Side-chain swaps in a minibinder against a KTSC domain-containing protein

The target was a KTSC domain-containing protein from Microbacterium, possibly a single domain of it.

Target sequence: MKRVTVESSVIAEVGYDPDLSAMDVLFTTGELYRYYAVPPSVHRGLIGADSPGAFFSQRVRDVYPVEHVGLG

Starting binder sequence: NLLERLRRYRAIFKKFRKEFSKVYDPKSREFTVAATIAKKAISFQESPKAFDNFRDNVLDVYSGNPKQLKKLKDAFKLAKKLIKEQ

Folding the sequences together gives this model.
């Protein structure tokens, strides 16, 4: 899964695997989380948002199933 | 109360993992995906409407992945059964 850098004080990188419908979020703390059942439109919305951190908090964090993967 | 709901949630998920592991390999990627999603589904145990809505959304997202979809359908069926048995 390729990750891209986003402009955010909270989120460092975002990646998406369309085969698993899984989105990886690397936080500026170095922690890596994997969100499942994420539609491609939500991934595109996150990376294209005016504030990716705000988008994440409002549309992703408590919506989609999540696994803590570890340190990225 | 919150403590009792948390204990019930944990008990249902523990039983889910035990039963689901009898059918699918718990070390597989597909198992991890299905179990993580089922864990979220079980959090809706007090709202059948929220459970069904979440299930329908998930199954739509995975409609293009037949192997994962089969496991997810089995996972939602098992989760719903275990919620009902509480």
């Amino acid at each position: 899964m390729k990750r891209v850098t986003v402009e955010s004080s909270v989120i460092a990188e975002v990646g998406y695997d369309p085969d698993l419908s899984a989105m990886d979020v690397l936080f500026t703390t170095g922690e890596l989380y994997r969100y499942y059942a994420v539609p491609p439109s939500v991934h595109r919305g996150l990376i294209g948002a005016d504030s990716p951190g705000a988008f994440f908090s409002q549309r992703v964090r408590d919506v989609y199933p999540v696994e803590h993967v570890g340190l990225g | 109360n919150l403590l009792e709901r948390l204990r019930r949630y944990r008990a249902i998920f523990k039983k889910f993992r035990k039963e689901f592991s009898k059918v699918y390999d718990p070390k597989s990627r597909e198992f991890t995906v299905a179990a993580t999603i089922a864990k979220k589904a079980i959090s809706f145990q007090e709202s059948p409407k929220a459970f069904d809505n979440f299930r329908d959304n998930v199954l739509d997202v995975y409609s293009g992945n037949p192997k994962q979809l089969k496991k997810l359908k089995d996972a939602f069926k098992l989760a719903k059964k275990l919620i009902k048995e509480q």

All complexes were modeled, and every binding outcome was a prediction drawn from them rather than a measurement.

1. V61L changed a valine in binder helix 3 that rested against target A37. With this swap, the binder ended up a weaker predicted binder than the starting sequence. Leucine reached target S21 and P39 as well as A37, but binder V58 lost its hold on A37, so the extra bulk probably came at a neighbor's expense.

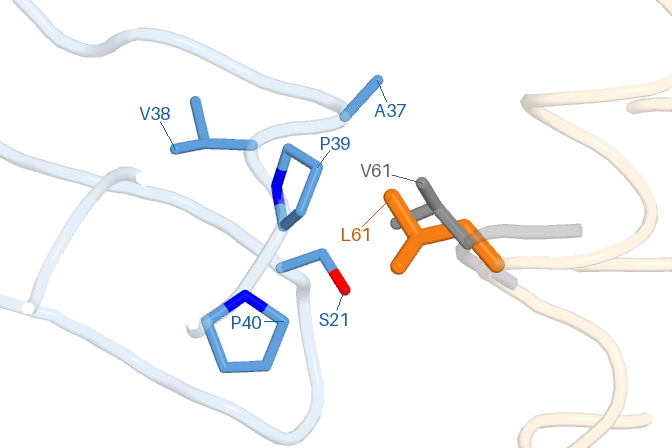
V61L, with the old side chain in gray, the new one in orange, and target S21, A37 and P39 among the residues in blue. The close-ups each come from a single predicted structure, whose polar contacts are dashed; some don't hold up in repeat predictions, and the text doesn't count them.

2. N65D altered a binder loop asparagine that hydrogen-bonded to the backbone of target D19. The variant's predicted affinity was far lower than that of the parent sequence, the best design so far. Aspartate only grazed D19, likely because its side chain could not donate a hydrogen bond and brought negative charge toward an acidic residue.

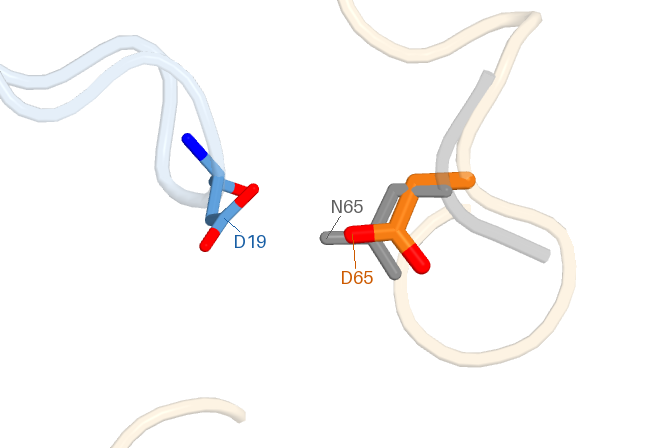
N65D beside target D19.

3. T36L replaced a threonine in binder helix 2 that lay against target Y36, P65 and V66. If tested, this design was expected to come out behind the parent sequence. Leucine kept target Y36 but traded P65 and V66 for E67, suggesting that a longer side chain overshot the surface where threonine had fitted.

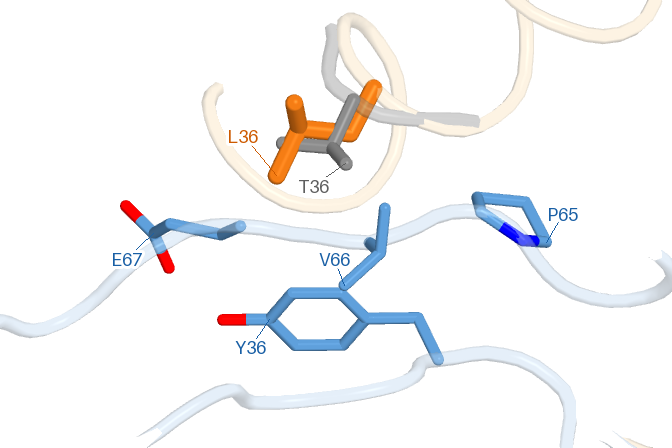
T36L with target Y36, P65, V66 and E67.

4. Y62Q removed a tyrosine in binder helix 3 that touched target L20, S21 and A37 and hydrogen-bonded to the backbones of L20 and A37. The swap left modeled binding much like the parent's. Glutamine bonded to target S21 and the D19 backbone, and the binder shifted, losing contacts with target L20 and Y36. New salt bridges from binder R29 to target D17 and D19 may have compensated. The swap was not kept.

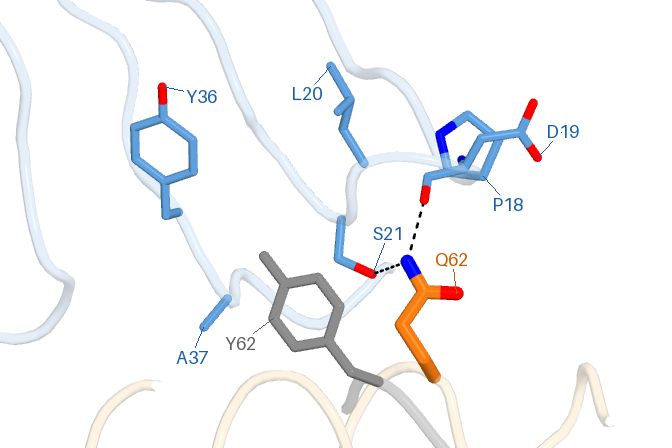
Y62Q with target D19, L20, S21 and A37.

5. N65Y put tyrosine in place of the binder loop asparagine that bonded to the target D19 backbone. Computed affinity fell far below that of the parent sequence. The variant could not be placed reliably on the target, so no contacts explained the result, although the ring may have been too bulky.

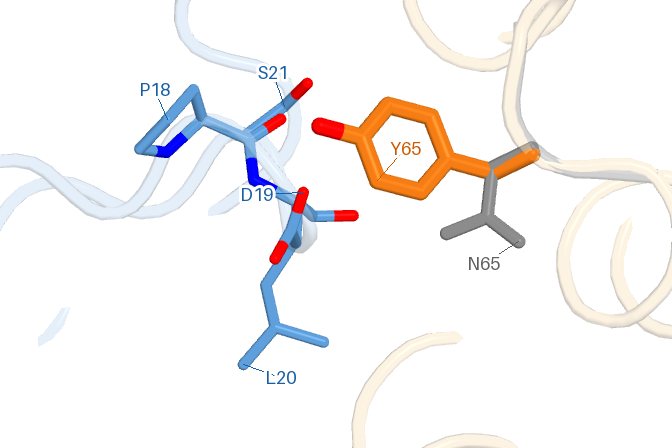
N65Y laid onto the earlier design's pose, with target P18, D19, L20 and S21.

6. N65K exchanged the same asparagine, the partner of target D19, for lysine. In a test, this design was expected to finish about level with the parent sequence, which was retained. Lysine lay against target D19 and hydrogen-bonded to S21 and the P18 backbone, while binder R29 gained a salt bridge to target D17. A flexible hydrogen-bond donor apparently could stand in for asparagine.

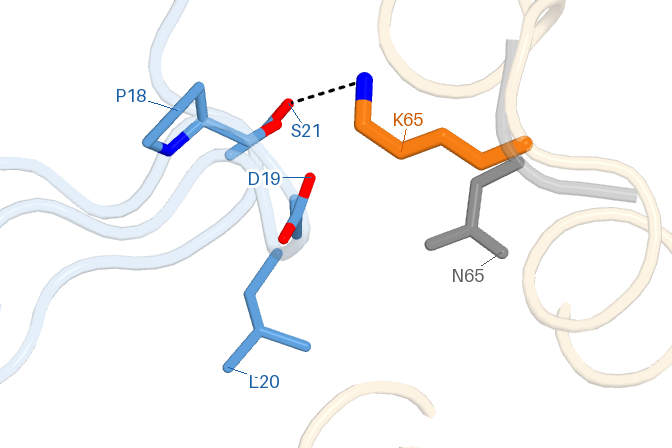
N65K with target P18, D19, L20 and S21.

7. R29K changed an arginine in binder helix 2 that leaned on target L20. With lysine swapped in, the binder was predicted to bind about as well as the parent sequence. The L20 contact survived, plausibly because both residues offered a long aliphatic stem with a positive tip. Arginine stayed.

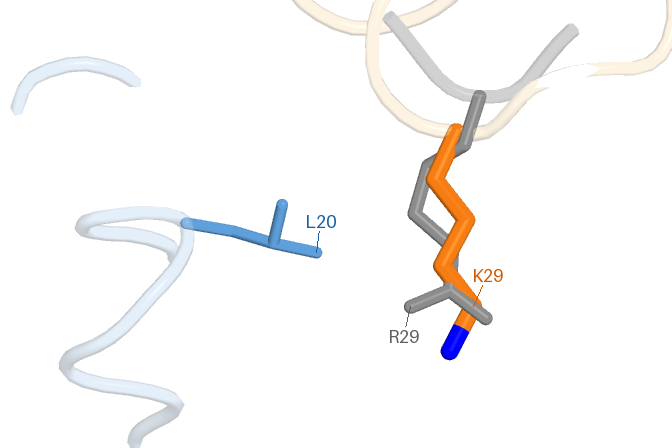
R29K beside target L20.

8. I37V shortened an isoleucine in binder helix 2 that touched target Y36 and P65. The variant's predicted affinity was higher, and it became the parent sequence. Valine touched only P65, while binder K40 gained contact with target V63. Removing a carbon may have let the helix settle more comfortably against that target loop.

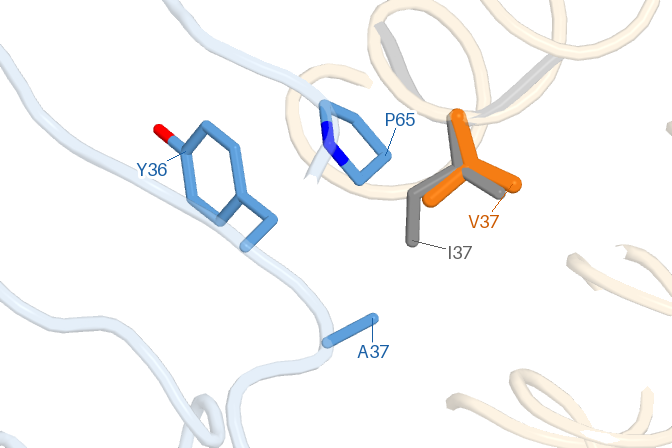
I37V with target Y36, A37 and P65.

9. T36V, made on the new parent sequence, replaced the binder threonine lying against target Y36, P65 and V66. If tested, it was expected to run about even with the parent, and it was not kept. Valine preserved those contacts. Taken with T36L, this suggested that a compact, beta-branched shape mattered more here than the hydroxyl.

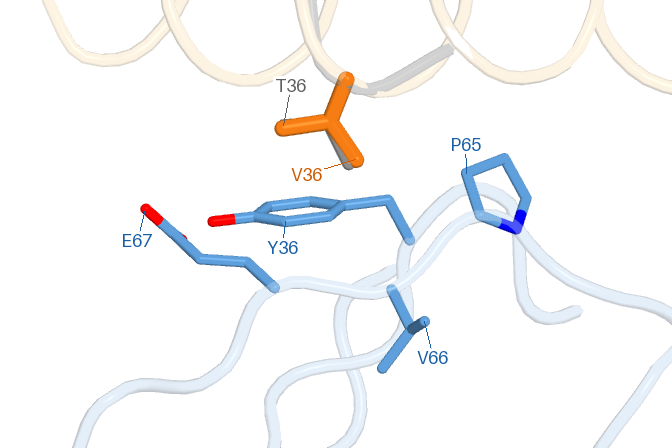
T36V with target Y36, P65, V66 and E67.

10. R29F replaced the binder arginine beside target L20 with an aromatic residue. The swap produced a much weaker binder in the model. Phenylalanine lay against target Y36 and the pose moved, separating binder T36 from target V66 and binder V37 from target P65, and breaking the bond from binder K40 to the target D62 backbone. The ring may have drawn helix 2 out of position.

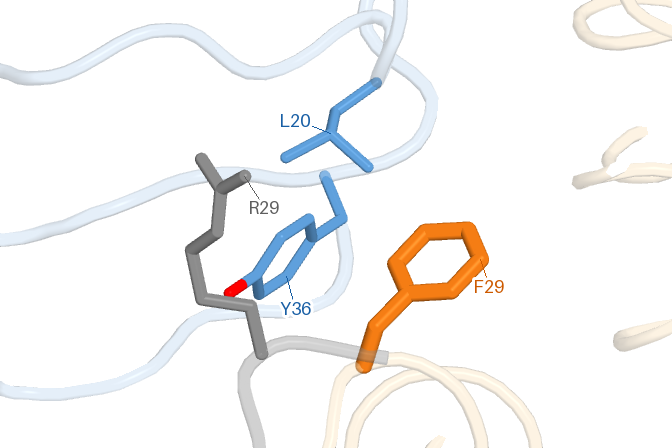
R29F with target L20 and Y36, the old binder laid onto the new pose.

11. V37M lengthened the binder valine that sat against target P65. Predicted affinity was far lower than for the parent sequence. No dependable pose emerged, leaving the contacts unknown, but the result fitted the idea that this position had little room for a long side chain.

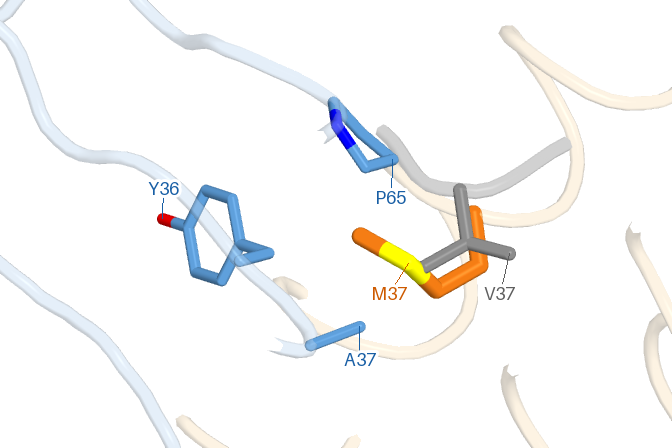
V37M with target Y36, A37 and P65.

12. V37Y placed a tyrosine at the same binder position, where valine met target P65. This design was expected to trail the parent sequence by a wide margin. Tyrosine touched target L20 and Y36 and bonded to the L20 and A37 backbones, but the pose shifted. Binder R29 and V33 moved to target D19, and binder V33 and T36 lost target Y36. The new bonds seemingly could not repay the disturbed packing.

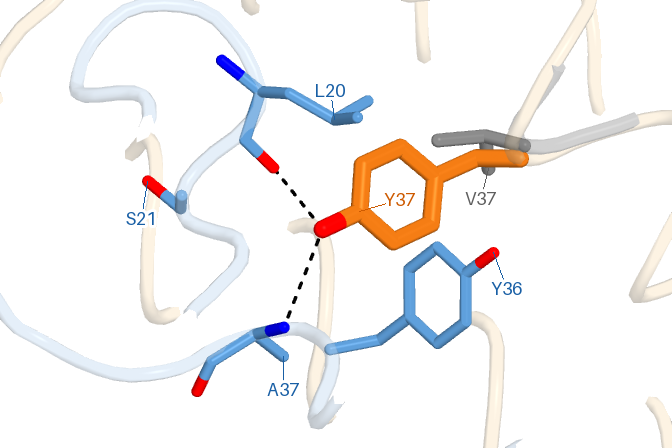
V37Y with target L20, S21, Y36 and A37, the old binder laid onto the new pose.

13. Y62F removed just the hydroxyl from the binder tyrosine that bonded to the backbones of target L20 and A37. With this swap, the binder ended up far weaker by prediction. The ring still touched target L20, S21 and A37, but the hydrogen bonds vanished, and binder V37 and K40 lost target P65 and V63, respectively. Since glutamine had been tolerated, polar anchoring appeared to matter more than the ring alone.

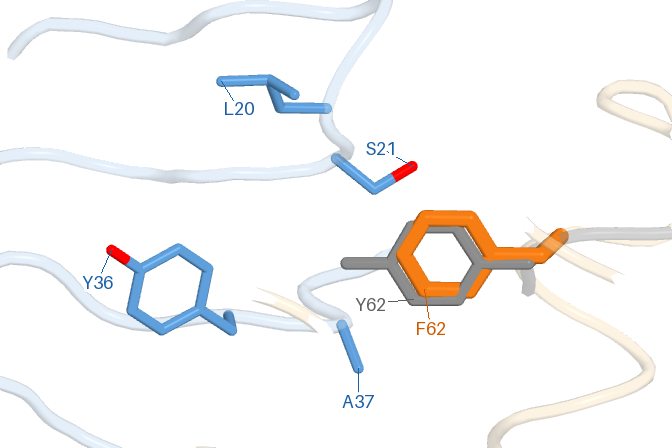
Y62F with target L20, S21, Y36 and A37.

14. K40R changed a lysine in binder helix 2 that bonded to the target D62 backbone and lay along V63, Y64 and P65. Computed affinity was lower than that of the parent sequence. Arginine added a hydrogen bond to the target V63 backbone but lost Y64. With the charge unchanged, the slimmer lysine probably fitted this loop better.

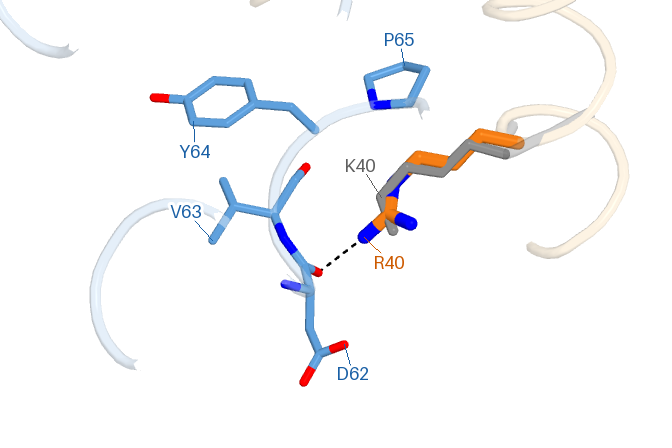
K40R with target D62, V63, Y64 and P65.

15. N65F put phenylalanine where the binder loop asparagine bonded to the target D19 backbone. If tested, it was expected to finish far behind the parent sequence. The ring rested on target P18 and D19 without a hydrogen bond, and binder V61 lost contact with target P39. Together, the swaps here pointed to a need for a non-aromatic hydrogen-bond donor.

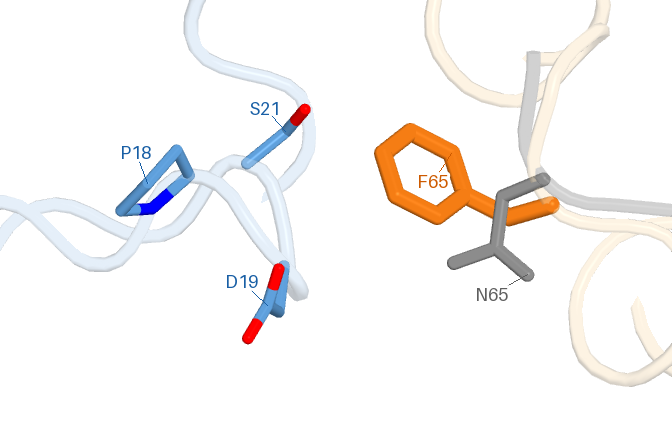
N65F with target P18, D19 and S21.

16. R29K again replaced the binder arginine against target L20, this time with V37 present. The swap left predicted binding about where the parent's was, and it was not carried forward. Lysine once more touched L20, supporting the view that either long, positive side chain could serve.

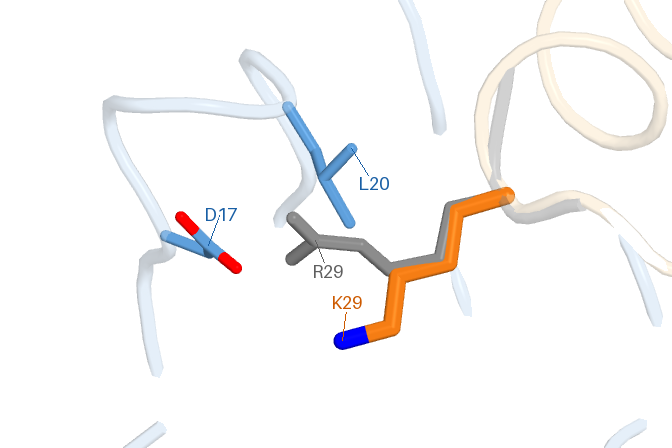
R29K with target D17 and L20.

17. N53E changed an asparagine in binder helix 3 that had no lasting contact with the target. Modeled affinity was about the same as for the parent sequence, which stayed in place. Glutamate found no steady partner either, so the added charge was presumably too remote to matter.

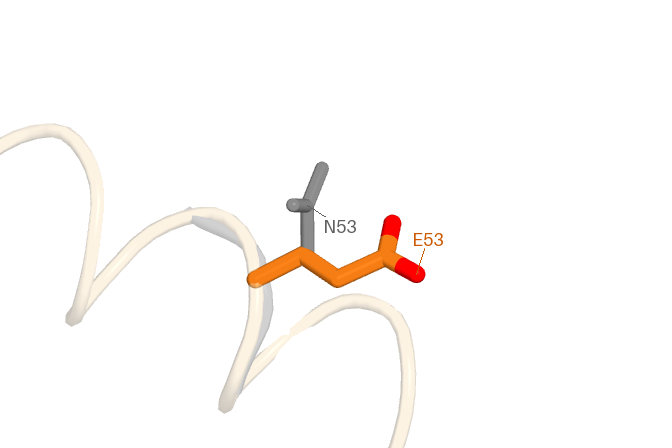
N53E, with no target residue close enough to be drawn.

18. V33M lengthened a valine in binder helix 2 that touched target Y36. This design was expected to come out ahead in a test, and it became the parent sequence. Methionine spanned target L20 and Y36, and Q68 in binder helix 4 gained a hydrogen bond to the target D19 backbone, although binder K40 lost target V63. The flexible side chain probably helped by covering more hydrophobic surface.

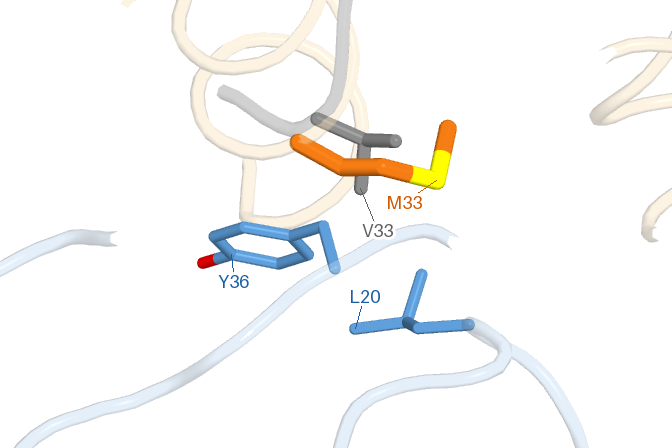
V33M with target L20 and Y36.

19. V37M again replaced the binder valine on target P65, now alongside M33. The swap gave a far weaker predicted binder than the parent sequence. Methionine reached target Y36, A37 and P65, and binder N65 gained a hydrogen bond to target D19. However, binder K40, V61 and Q68 lost their links to target Y64, P39 and D19, respectively. Extra length here again seemed to unsettle the surrounding interface.

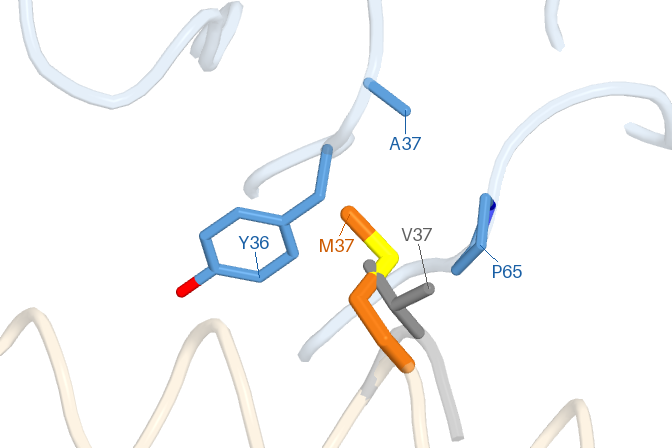
V37M with target Y36, A37 and P65.

The best design overall carried V33M/I37V. It was predicted to bind far better than the starting sequence, and its interface was modeled with confidence.

Final binder sequence: NLLERLRRYRAIFKKFRKEFSKVYDPKSREFTMAATVAKKAISFQESPKAFDNFRDNVLDVYSGNPKQLKKLKDAFKLAKKLIKEQ

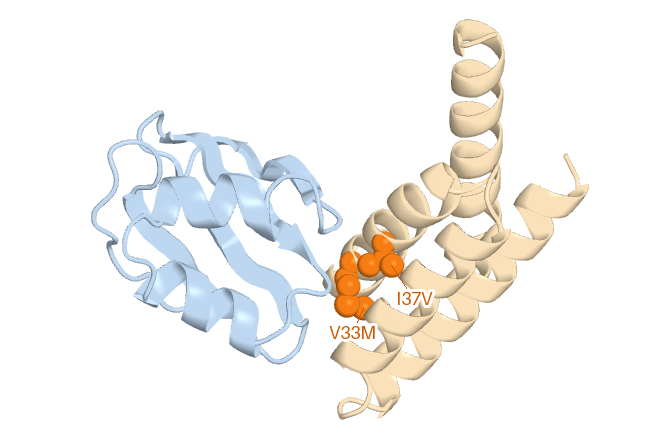
The whole final complex, with the target in pale blue, the binder in pale orange and the side chains that differ from the start as orange spheres.

In binder helix 2, the predictions favored side chains closely sized to the target surface formed by L20, Y36 and P65. That meant methionine at 33, compact threonine or valine at 36, and valine at 37. Lysine at 40 suited the target loop from D62 to P65. Position 29 accepted arginine or lysine, and the final arginine formed a salt bridge with target D17 despite lying near the like charge of target R34.

Beyond that helix, the predictions favored hydrogen bonds to the target backbone. Binder Y62 anchored to target L20 and A37, and binder N65 and Q68 to target D19, with glutamine tolerated at 62 and lysine at 65. Hydrophobic support came from binder F54 on target P65, binder V58 on target A37, and binder V61 on target A37 and P39, although positions 54, 58 and 68 were never varied. The binder choices to avoid, by these predictions, were leucine at 36 or 61, methionine or tyrosine at 37, arginine at 40, phenylalanine at 29 or 62, and aspartate or an aromatic ring at 65.